# Mutating a nanobody against a BD-FAE-like domain-containing protein

The target was a BD-FAE-like domain-containing protein from Actinomycetes.

Target sequence: MSAHVFAEPAGSGPLRLDLHLPTAHDPLGSLPPLVVFVHGGGWRAGDRGTFVPTMHGEPSPFARIAAAGMAVASVDYRLSGDAVFPAQVDDVRAALAWLRAHAGDLGVDGSRVVLWGESAGATLAALVALEPDSGVSGLVDWYGPADLEALAAALGQSADPATREAGWLGHPISADPARARAASPRHQVRPGAPPTLIAHGLADEAVPHSQSELFAATLTGVGAPVELTLVPAAGHLWQGDVDRDSLLEAAIAFCVRVLR

Starting nanobody, numbered sequentially rather than by an antibody scheme: QLQLVESGGGLVQPGGSLRLSCEASGSNFSKLGLAWYRQAPGKQRELVAWINIVNVAGYADSVKGRFTISRDNAKNTVYLQMNSLRPEDTAIYYCAAIDFGGEPVETHWGKGTPVTVSS

Structure prediction before any mutation:
Amino acid sequence: MSAHVFAEPAGSGPLRLDLHLPTAHDPLGSLPPLVVFVHGGGWRAGDRGTFVPTMHGEPSPFARIAAAGMAVASVDYRLSGDAVFPAQVDDVRAALAWLRAHAGDLGVDGSRVVLWGESAGATLAALVALEPDSGVSGLVDWYGPADLEALAAALGQSADPATREAGWLGHPISADPARARAASPRHQVRPGAPPTLIAHGLADEAVPHSQSELFAATLTGVGAPVELTLVPAAGHLWQGDVDRDSLLEAAIAFCVRVLR
Amino acid sequence: QLQLVESGGGLVQPGGSLRLSCEASGSNFSKLGLAWYRQAPGKQRELVAWINIVNVAGYADSVKGRFTISRDNAKNTVYLQMNSLRPEDTAIYYCAAIDFGGEPVETHWGKGTPVTVSS
């Protein structure tokens, strides 16, 4: 594991990523492909050091992904107490651009990339992956908000300035629907969207699983490859009686398939 | 602990002006969302104005064009300039500070300052 500064936005200090290189024989080629992991925390909390708060253990999830023959970059981004949308999207984009620009020196194949996000990080990963020129090979979306207007409506929060989404956008959802749509991955879906794996718990009360169903339906509607897994009894962050190892291995297998 | 103290309320004639102030103590003020709410007798508390950490502000339709919210991070203070006041603006006005770093998001309330608009 090595740490790198990838950006220095004005007023917020340096942004870092941790790079985990493969430790096993790499059957995917001479240089490993890249997974970029984007942490959750409601855009207001979290950092590059944590995968999913409920997924502790040895070997770490980062080490397990790396053992499958992929480099893993876990990235920081500015939190909503320091900056509002689109700062966090800009920071994930900057991390990807930095990794690609330094890929040769880092010993990674920057042309084969999966973005993998959880919760708020899945929103950010999806927004970057859906940009027309992103060039990503795939997206892993774990329980991410996809349609902020639908989310706020489902929770009765459209005009509430005191929500995590309002903190991220800098306004209640209803105060600027165009900005809310710009921050919603569902509304960025296009023909040619990358293959996407979506997983969501049916017991998730922080982000209703209808968010992932809506995103999957929209991807299907444009002919983009999508796999949707709804996990019974799983809460947000895979809380509850959940086979987290199986979810991690399914996501790793997806990454190996799309990064061939 | 974050504490909020409002001031500047009072009795004013229709068409008059008032400037409400809310001084915060304790927390890192520059990272807080700030808002003014009001509650008229017999009505629910309603959002009047909000201002975010980058000084973008929004207003309820009923006050748009007449009220201005602003923040002074050096003084840990949020203001509400209320112009062209109407009897319908009569209410207790509450300052709110929104801490997005909390789990869950936490709103802190002042005790309120009364505003009466009557001829």
């Amino acid at each position: 594991m090595s740490a790198h500064v990838f950006a220095e936005p004005a007023g917020s200090g340096p942004l870092r990523l941790d790079l985990h290189l493969p430790t096993a024989h790499d059957p995917l080629g001479s240089l490993p492909p890249l997974v970029v992991f984007v942490h959750g925390g409601g855009w207001r909390a979290g950092d590059r050091g944590t995968f999913v708060p409920t997924m502790h253990g040895e070997p770490s999830p980062f080490a397990r992904i790396a053992a499958a023959g992929m480099a893993v970059a876990s990235v920081d981004y500015r939190l909503s107490g320091d900056a509002v949308f689109p700062a966090q999207v800009d920071d994930v984009r900057a991390a990807l651009a930095w990794l690609r620009a330094h890929a040769g020196d880092l010993g990674v194949d920057g042309s084969r990339v999966v973005l993998w996000g959880e919760s708020a990080g899945a929103t950010l990963a999806a927004l970057v992956a859906l940009e027309p020129d992103s060039g990503v090979s795939g997206l892993v979306d774990w329980y991410g908000p996809a349609d902020l207007e639908a989310l706020a409506a489902a929770l009765g929060q459209s005009a509430d300035p005191a929500t995590r989404e309002a903190g991220w956008l800098g306004h209640p959802i209803s105060a600027d629907p165009a900005r809310a749509r710009a921050a919603s991955p569902r509304h960025q879906v296009r023909p040619g969207a990358p293959p996407t794996l979506i997983a969501h718990g049916l017991a998730d009360e922080a982000v209703p699983h209808s968010q992932s169903e809506l995103f999957a339906a929209t991807l299907t509607g444009v002919g983009a490859p999508v796999e949707l897994t709804l996990v019974p009894a799983a809460g947000h962050l895979w809380q509850g009686d959940v086979d987290r190892d199986s979810l991690l291995e399914a996501a790793i297998a997806f990454c190996v398939r799309v990064l061939r | 602990q974050l504490q909020l103290v409002e001031s500047g309320g009072g009795l004013v004639q229709p068409g008059g002006s008032l400037r409400l102030s809310c001084e915060a103590s304790g927390s890192n003020f520059s990272k807080l969302g700030l808002a003014w709410y009001r509650q008229a007798p017999g009505k629910q508390r309603e959002l009047v104005a909000w201002i975010n950490i980058v000084n973008v502000a929004g207003y309820a339709d009923s006050v748009k064009g007449r009220f201005t919210i602003s923040r002074d991070n050096a003084k840990n203070t949020v203001y509400l300039q209320m112009n062209s006041l109407r009897p319908e603006d009569t209410a207790i006005y509450y300052c709110a500070a929104i801490d997005f770093g909390g789990e869950p998001v936490e709103t802190h309330w002042g005790k309120g300052t009364p505003v009466t608009v009557s001829s």

All structures and mutation effects described here were computed, and none was measured in an experiment.

## 1. I53T and G101D

In the nanobody, I53 of CDR2 rested against the target loop residues D82, A83 and V84, while G101 of CDR3 only grazed target R44. The mutant carrying I53T and G101D was strongly disfavored by the calculation. It gave no reliable model of the complex. Threonine may have offered the loop too little nonpolar surface, but the aspartate could also have been responsible.

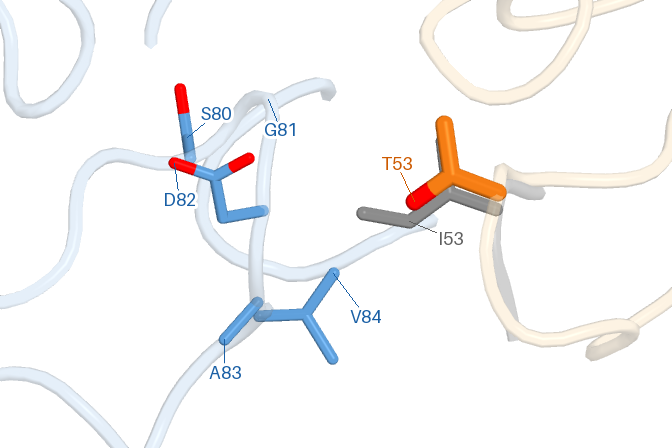
I53T overlaid on the parent pose near target D82, A83 and V84, with the old side chain in gray, the new one in orange and target residues in blue. These views use one predicted model apiece and draw its polar contacts as dashes; the discussion ignores those that don't recur across predictions.

## 2. N52R and V105A

N52R replaced a CDR2 asparagine that hydrogen-bonded to the backbone of target G170, and V105A shortened a CDR3 side chain lying against target R164. This mutant came out far behind in the prediction and could not be placed with confidence. Arginine was probably too long to reproduce the hydrogen bond, and alanine may have fallen short of the target.

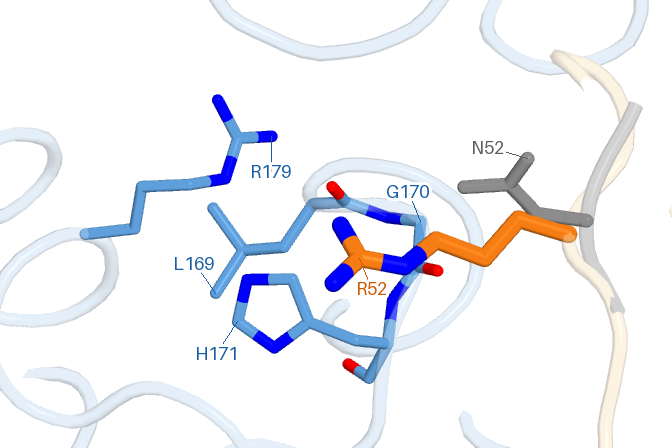
N52R superimposed on the parent pose, beside target L169, G170, H171 and R179.

## 3. W50S and I53S

Both mutations fell in CDR2, where W50 lay against target H171 and P172 and I53 covered target D82 to V84. The calculation heavily disfavored the two serines, and no dependable binding mode emerged. Trading two large hydrophobic side chains for small polar ones presumably removed much of this loop's contact surface.

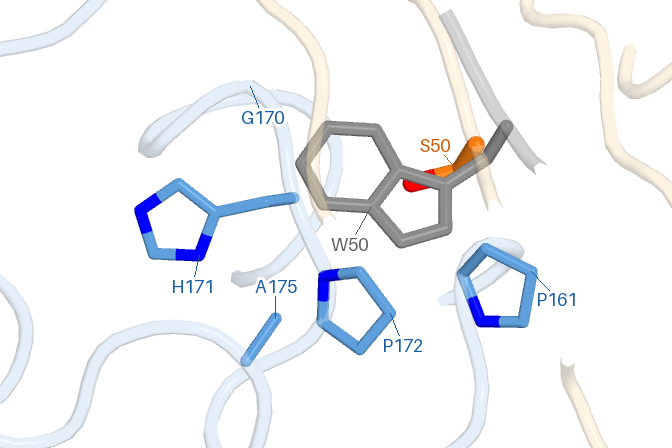
W50S with target P161, H171, P172 and A175.

## 4. I53Y and F100D

I53Y put an aromatic ring beside target D82 to V84. F100D removed one from CDR3, where F100 touched target A162 and G167 and used its backbone to hydrogen-bond with target R44. The pair fell far behind the parent sequence in the prediction, with no trustworthy complex. Burying a charge at position 100 could have been costly, as could crowding at position 53.

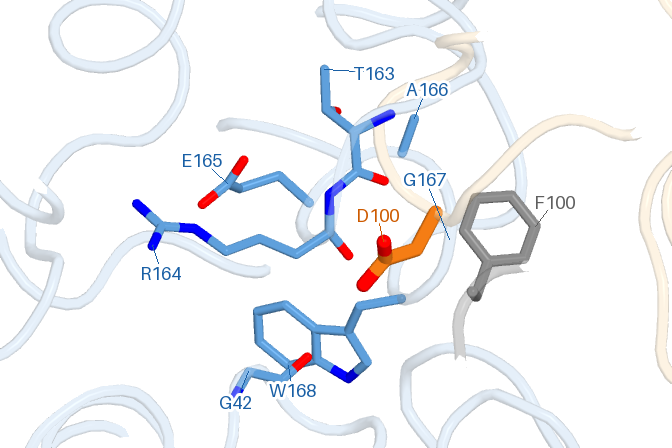
F100D laid onto the parent pose, near target T163, A166 and G167.

## 5. F100T and E103Y

Within CDR3, F100T took away the ring that met target A162 and G167, and E103Y replaced a glutamate in marginal contact with target R44. The calculation disfavored this combination by a wide margin. The nanobody's placement became uncertain, and the loss of one ring could not be separated from the addition of the other.

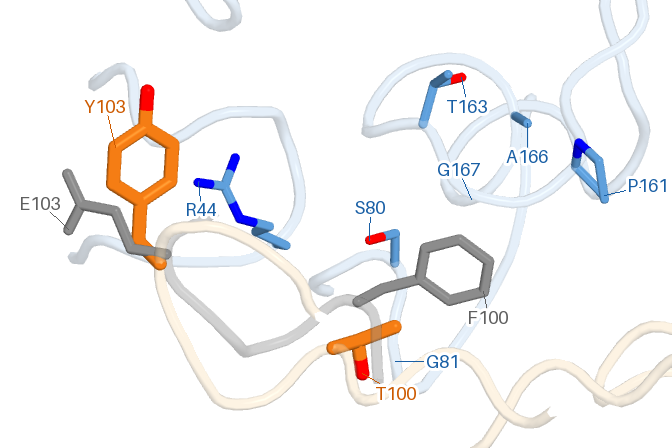
F100T and E103Y overlaid on the parent pose, with target R44, P161 and G167.

## 6. V105Y

Nanobody V105, which leaned on the helical target residue R164, was mutated alone to tyrosine. V105Y came out far behind in the prediction. No reliable structure was available to show why, but a long, rigid ring may have been too bulky for the space the valine occupied.

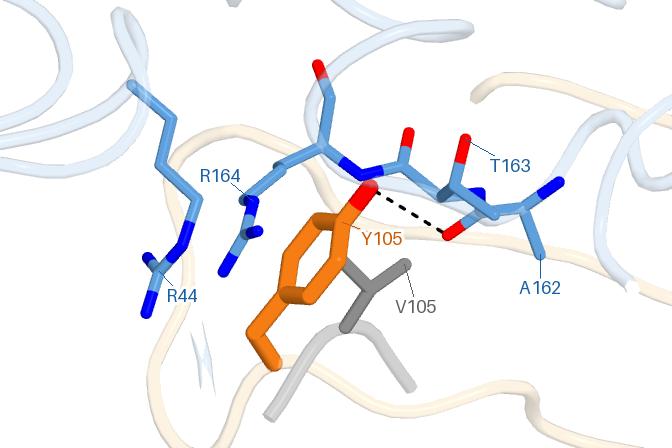
V105Y beside target R44, A162, T163 and R164.

## 7. F100Q

F100Q exchanged the nanobody ring next to target A162 and G167 for a flexible amide side chain. This single mutation was strongly disfavored by the calculation and left no convincing bound arrangement. The result suggested that a flat ring mattered at this position.

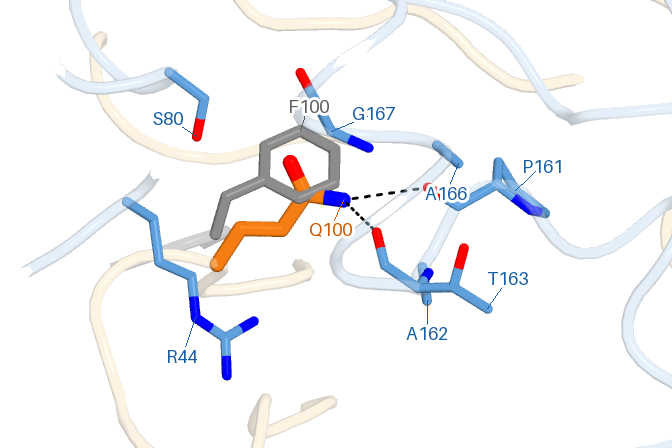
F100Q among target R44, P161, A162 and G167.

## 8. K31I

K31 in CDR1 formed a salt bridge with target D82 and touched target G81. With isoleucine in its place, the mutant came out far behind the parent sequence, and the prediction did not settle on a complex. The likely cause was the loss of a positive charge opposite the target's aspartate.

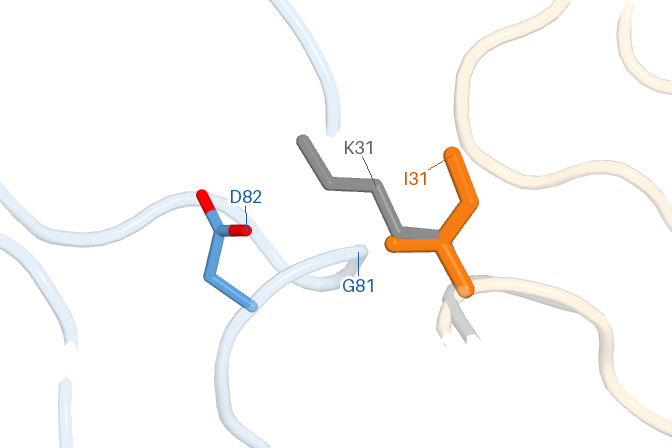
K31I superimposed on the parent pose, next to target G81 and D82.

## 9. F100S

F100S left only a small hydroxyl side chain where the nanobody's phenylalanine had met target A162 and G167. The calculation sharply disfavored it, and its position on the target was unresolved. Like the other substitutes tried here so far, serine lacked a ring and probably could not cover the same surface.

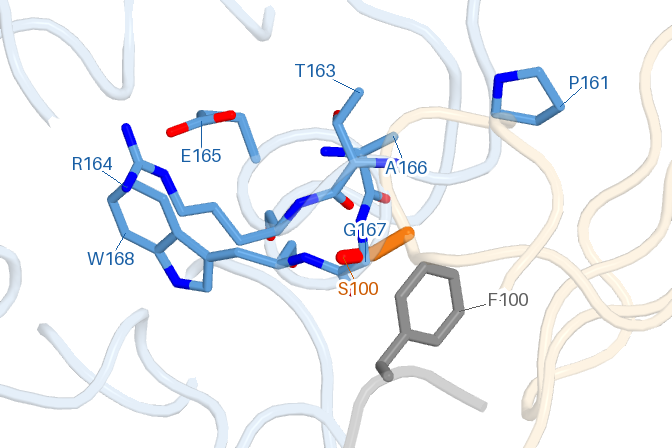
F100S laid onto the parent pose, near target P161, T163, A166 and G167.

## 10. V105I

V105I added one carbon to the CDR3 side chain that contacted target R164. This mutant came out ahead in the prediction. Isoleucine kept that contact and also reached target R44 and T163. It appeared to fill spare room while preserving valine's β-branched shape, which tyrosine had not done. Arginine can suit such a neighbor because the stem of its side chain is nonpolar. V105I was carried into the parent sequence.

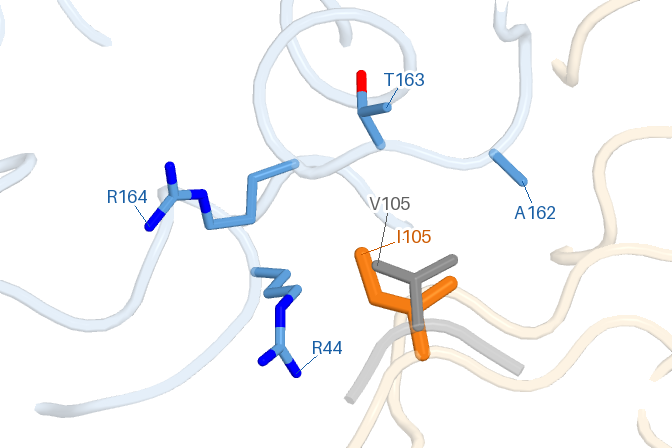
V105I with target R44, A162, T163 and R164.

## 11. G33F and F100H

G33F added a side chain at a CDR1 position with no consistent target contact. F100H changed the CDR3 residue that touched target A162 and G167 and bonded through its backbone to target R44. The calculation strongly favored the double mutant.

The new F33 lay against target P161. Nanobody H100 stayed beside target G167 and hydrogen-bonded to the backbone of target P161, while giving up the other two contacts. Elsewhere, nanobody I105 gained target A162, and nanobody I53 lost target A83. Aromatic rings pack well against proline, and histidine retains a flat ring while adding a hydrogen-bond donor. Either could explain the gain, since neither mutation was tested alone. Both joined V105I in the parent sequence.

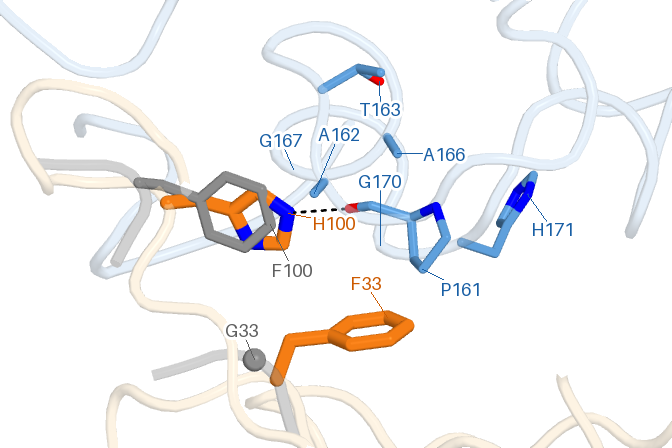
G33F and F100H near target P161, A162, G167 and G170.

## 12. K31N and I98V

K31N removed the nanobody charge paired with target D82, and I98V trimmed a CDR3 residue resting on target P161 and A162. The mutant came out behind in the prediction. Nanobody N31 merely brushed target G81, whereas V98 kept both neighbors.

Nanobody F33 gained contact with target G170, and nanobody H100 gained hydrogen bonds to target R44 and G167, but nanobody W50 lost target P172. The missing salt bridge was a plausible cause of the decline, although the smaller valine may have contributed.

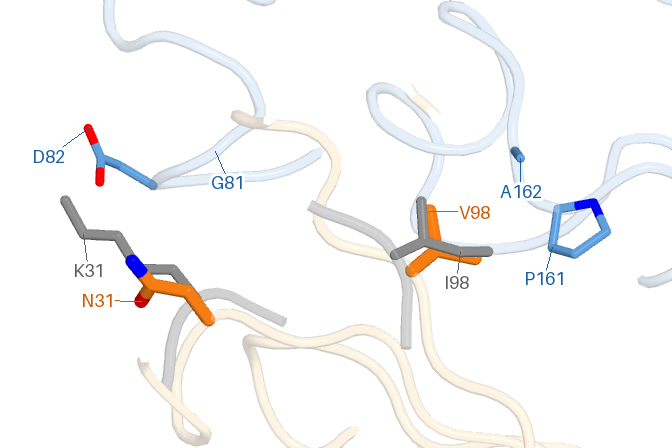
K31N and I98V with target G81, D82, P161 and A162.

## 13. G102Y and I105Y

Two CDR3 residues became tyrosine: G102, whose backbone hydrogen-bonded to target R44, and I105, which touched target R44, A162 and R164. The calculation heavily disfavored the result. Nanobody Y102 made no lasting target contact, and Y105 retained only target R44. Glycine may have allowed the loop shape needed for the hydrogen bond, and the reduced packing at position 105 was consistent with V105Y.

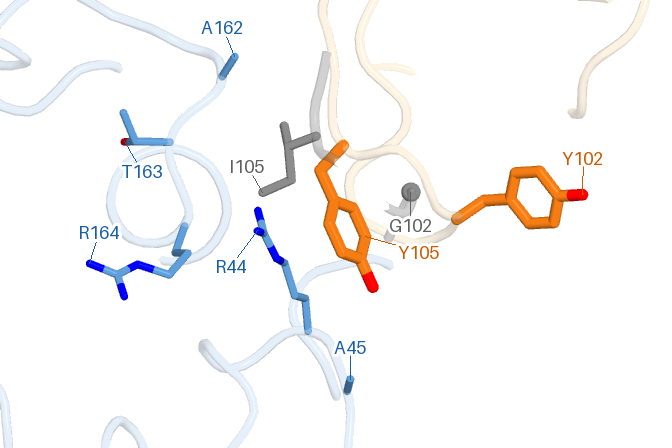
G102Y and I105Y beside target R44, A162 and R164.

## 14. G101S and E106I

G101S altered a CDR3 residue that only skimmed target R44, and E106I altered one with no persistent target contact. The prediction put this mutant about level with the parent sequence. Neither new residue engaged the target any further, although nanobody I53 picked up target G81 and nanobody I105 picked up target T163. Both mutated positions seemed peripheral, and the mutations were not kept.

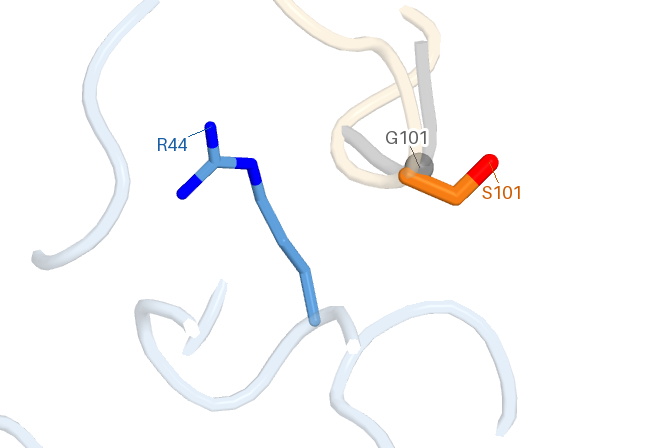
G101S next to target R44.

## 15. I98L

Nanobody I98, in contact with target P161 and A162, was swapped for its isomer leucine. I98L came out far behind in the prediction. Leucine touched the same residues, while nanobody F33 gained target G170 and H171 and nanobody I53 regained target A83. These contacts did not explain the result. A preference for β-branching at position 98 was one possibility.

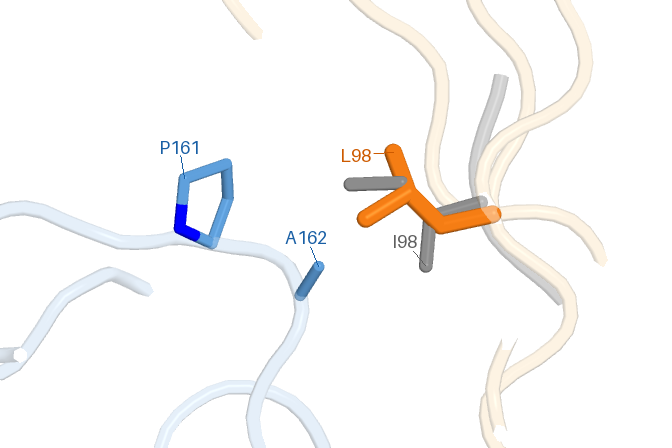
I98L against target P161 and A162.

## 16. F33L and I98L

Leucine replaced both nanobody F33, which lay on target P161, and nanobody I98, which met target P161 and A162. The pair was strongly disfavored by the calculation and yielded no credible complex. I98L had already been costly alone, and removing the ring may have further loosened the fit around the proline.

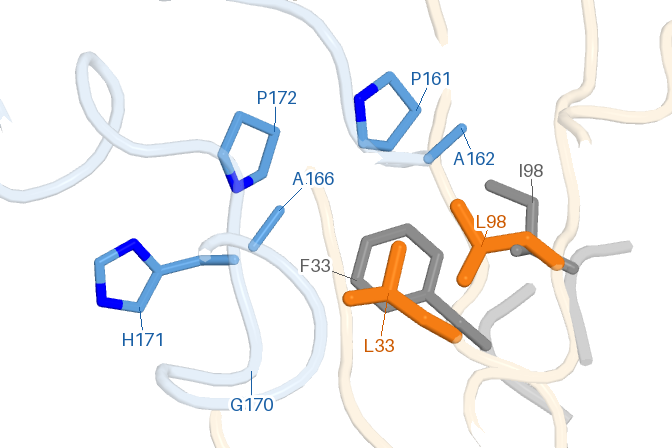
F33L and I98L near target P161, A162, G170 and H171.

## 17. F33S and I53K

F33S removed the nanobody ring on target P161, and I53K introduced a charge where the isoleucine touched target D82 and V84. In the prediction this mutant came out far behind, without a reliable placement. Although lysine could in principle pair with the aspartate, the loss of hydrophobic packing at either site may have mattered more. The parent sequence was retained.

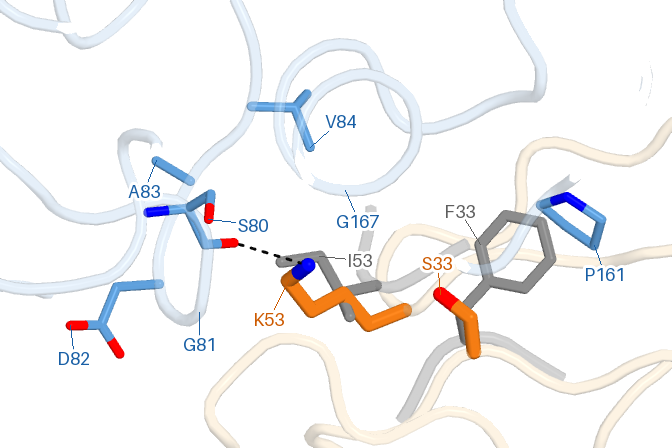
F33S and I53K with target D82, V84 and P161.

## The resulting design

The best design overall carried G33F, F100H and V105I. It came out far ahead of the starting nanobody in the prediction, and its interface was modelled with confidence.

Final sequence: QLQLVESGGGLVQPGGSLRLSCEASGSNFSKLFLAWYRQAPGKQRELVAWINIVNVAGYADSVKGRFTISRDNAKNTVYLQMNSLRPEDTAIYYCAAIDHGGEPIETHWGKGTPVTVSS

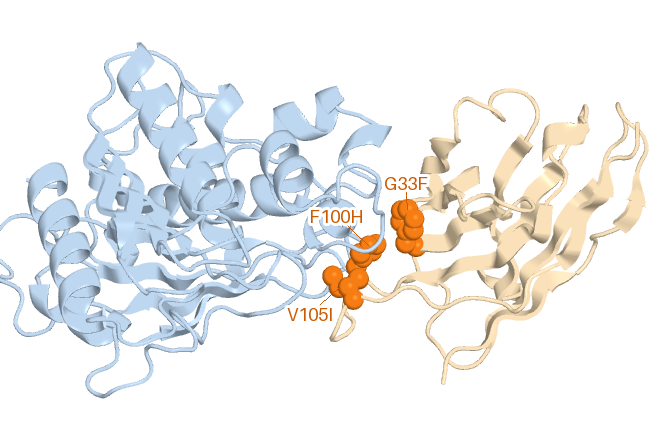
The whole final complex, with the target in pale blue, the nanobody in pale orange and the side chains from G33F, F100H and V105I as orange spheres.

## What the predictions favored against this target

The predictions favored close hydrophobic packing around target P161, supplied by nanobody F33, I98 and the framework residue L47. Beside them, nanobody position 100 appeared to need a flat ring, either phenylalanine or, together with F33, a histidine that also bonded to the target backbone. At nanobody position 105, isoleucine was the best side chain tried, fitting against target R44, A162 and R164. In CDR2, the large nonpolar W50 covered target H171, P172 and A175, and nanobody I53 covered target D82 and V84.

Polar contacts completed the modelled interface. Nanobody K31 and E103 formed salt bridges with target D82 and R44, respectively. Nanobody N52 bonded to the backbone of target G170, and the backbone of nanobody G102 bonded to target R44. Support for keeping W50, N52, I53, G102 and E103 in the nanobody was less direct, because they were changed only in double mutants.

The clearest things to avoid in the nanobody were losing the positive charge at 31, removing the ring at 100, and placing tyrosine at 105 or leucine at 98. Overall, the calculation favored keeping the salt bridges and adding packing with side chains closely matched in shape to the target's P161 to R164 segment.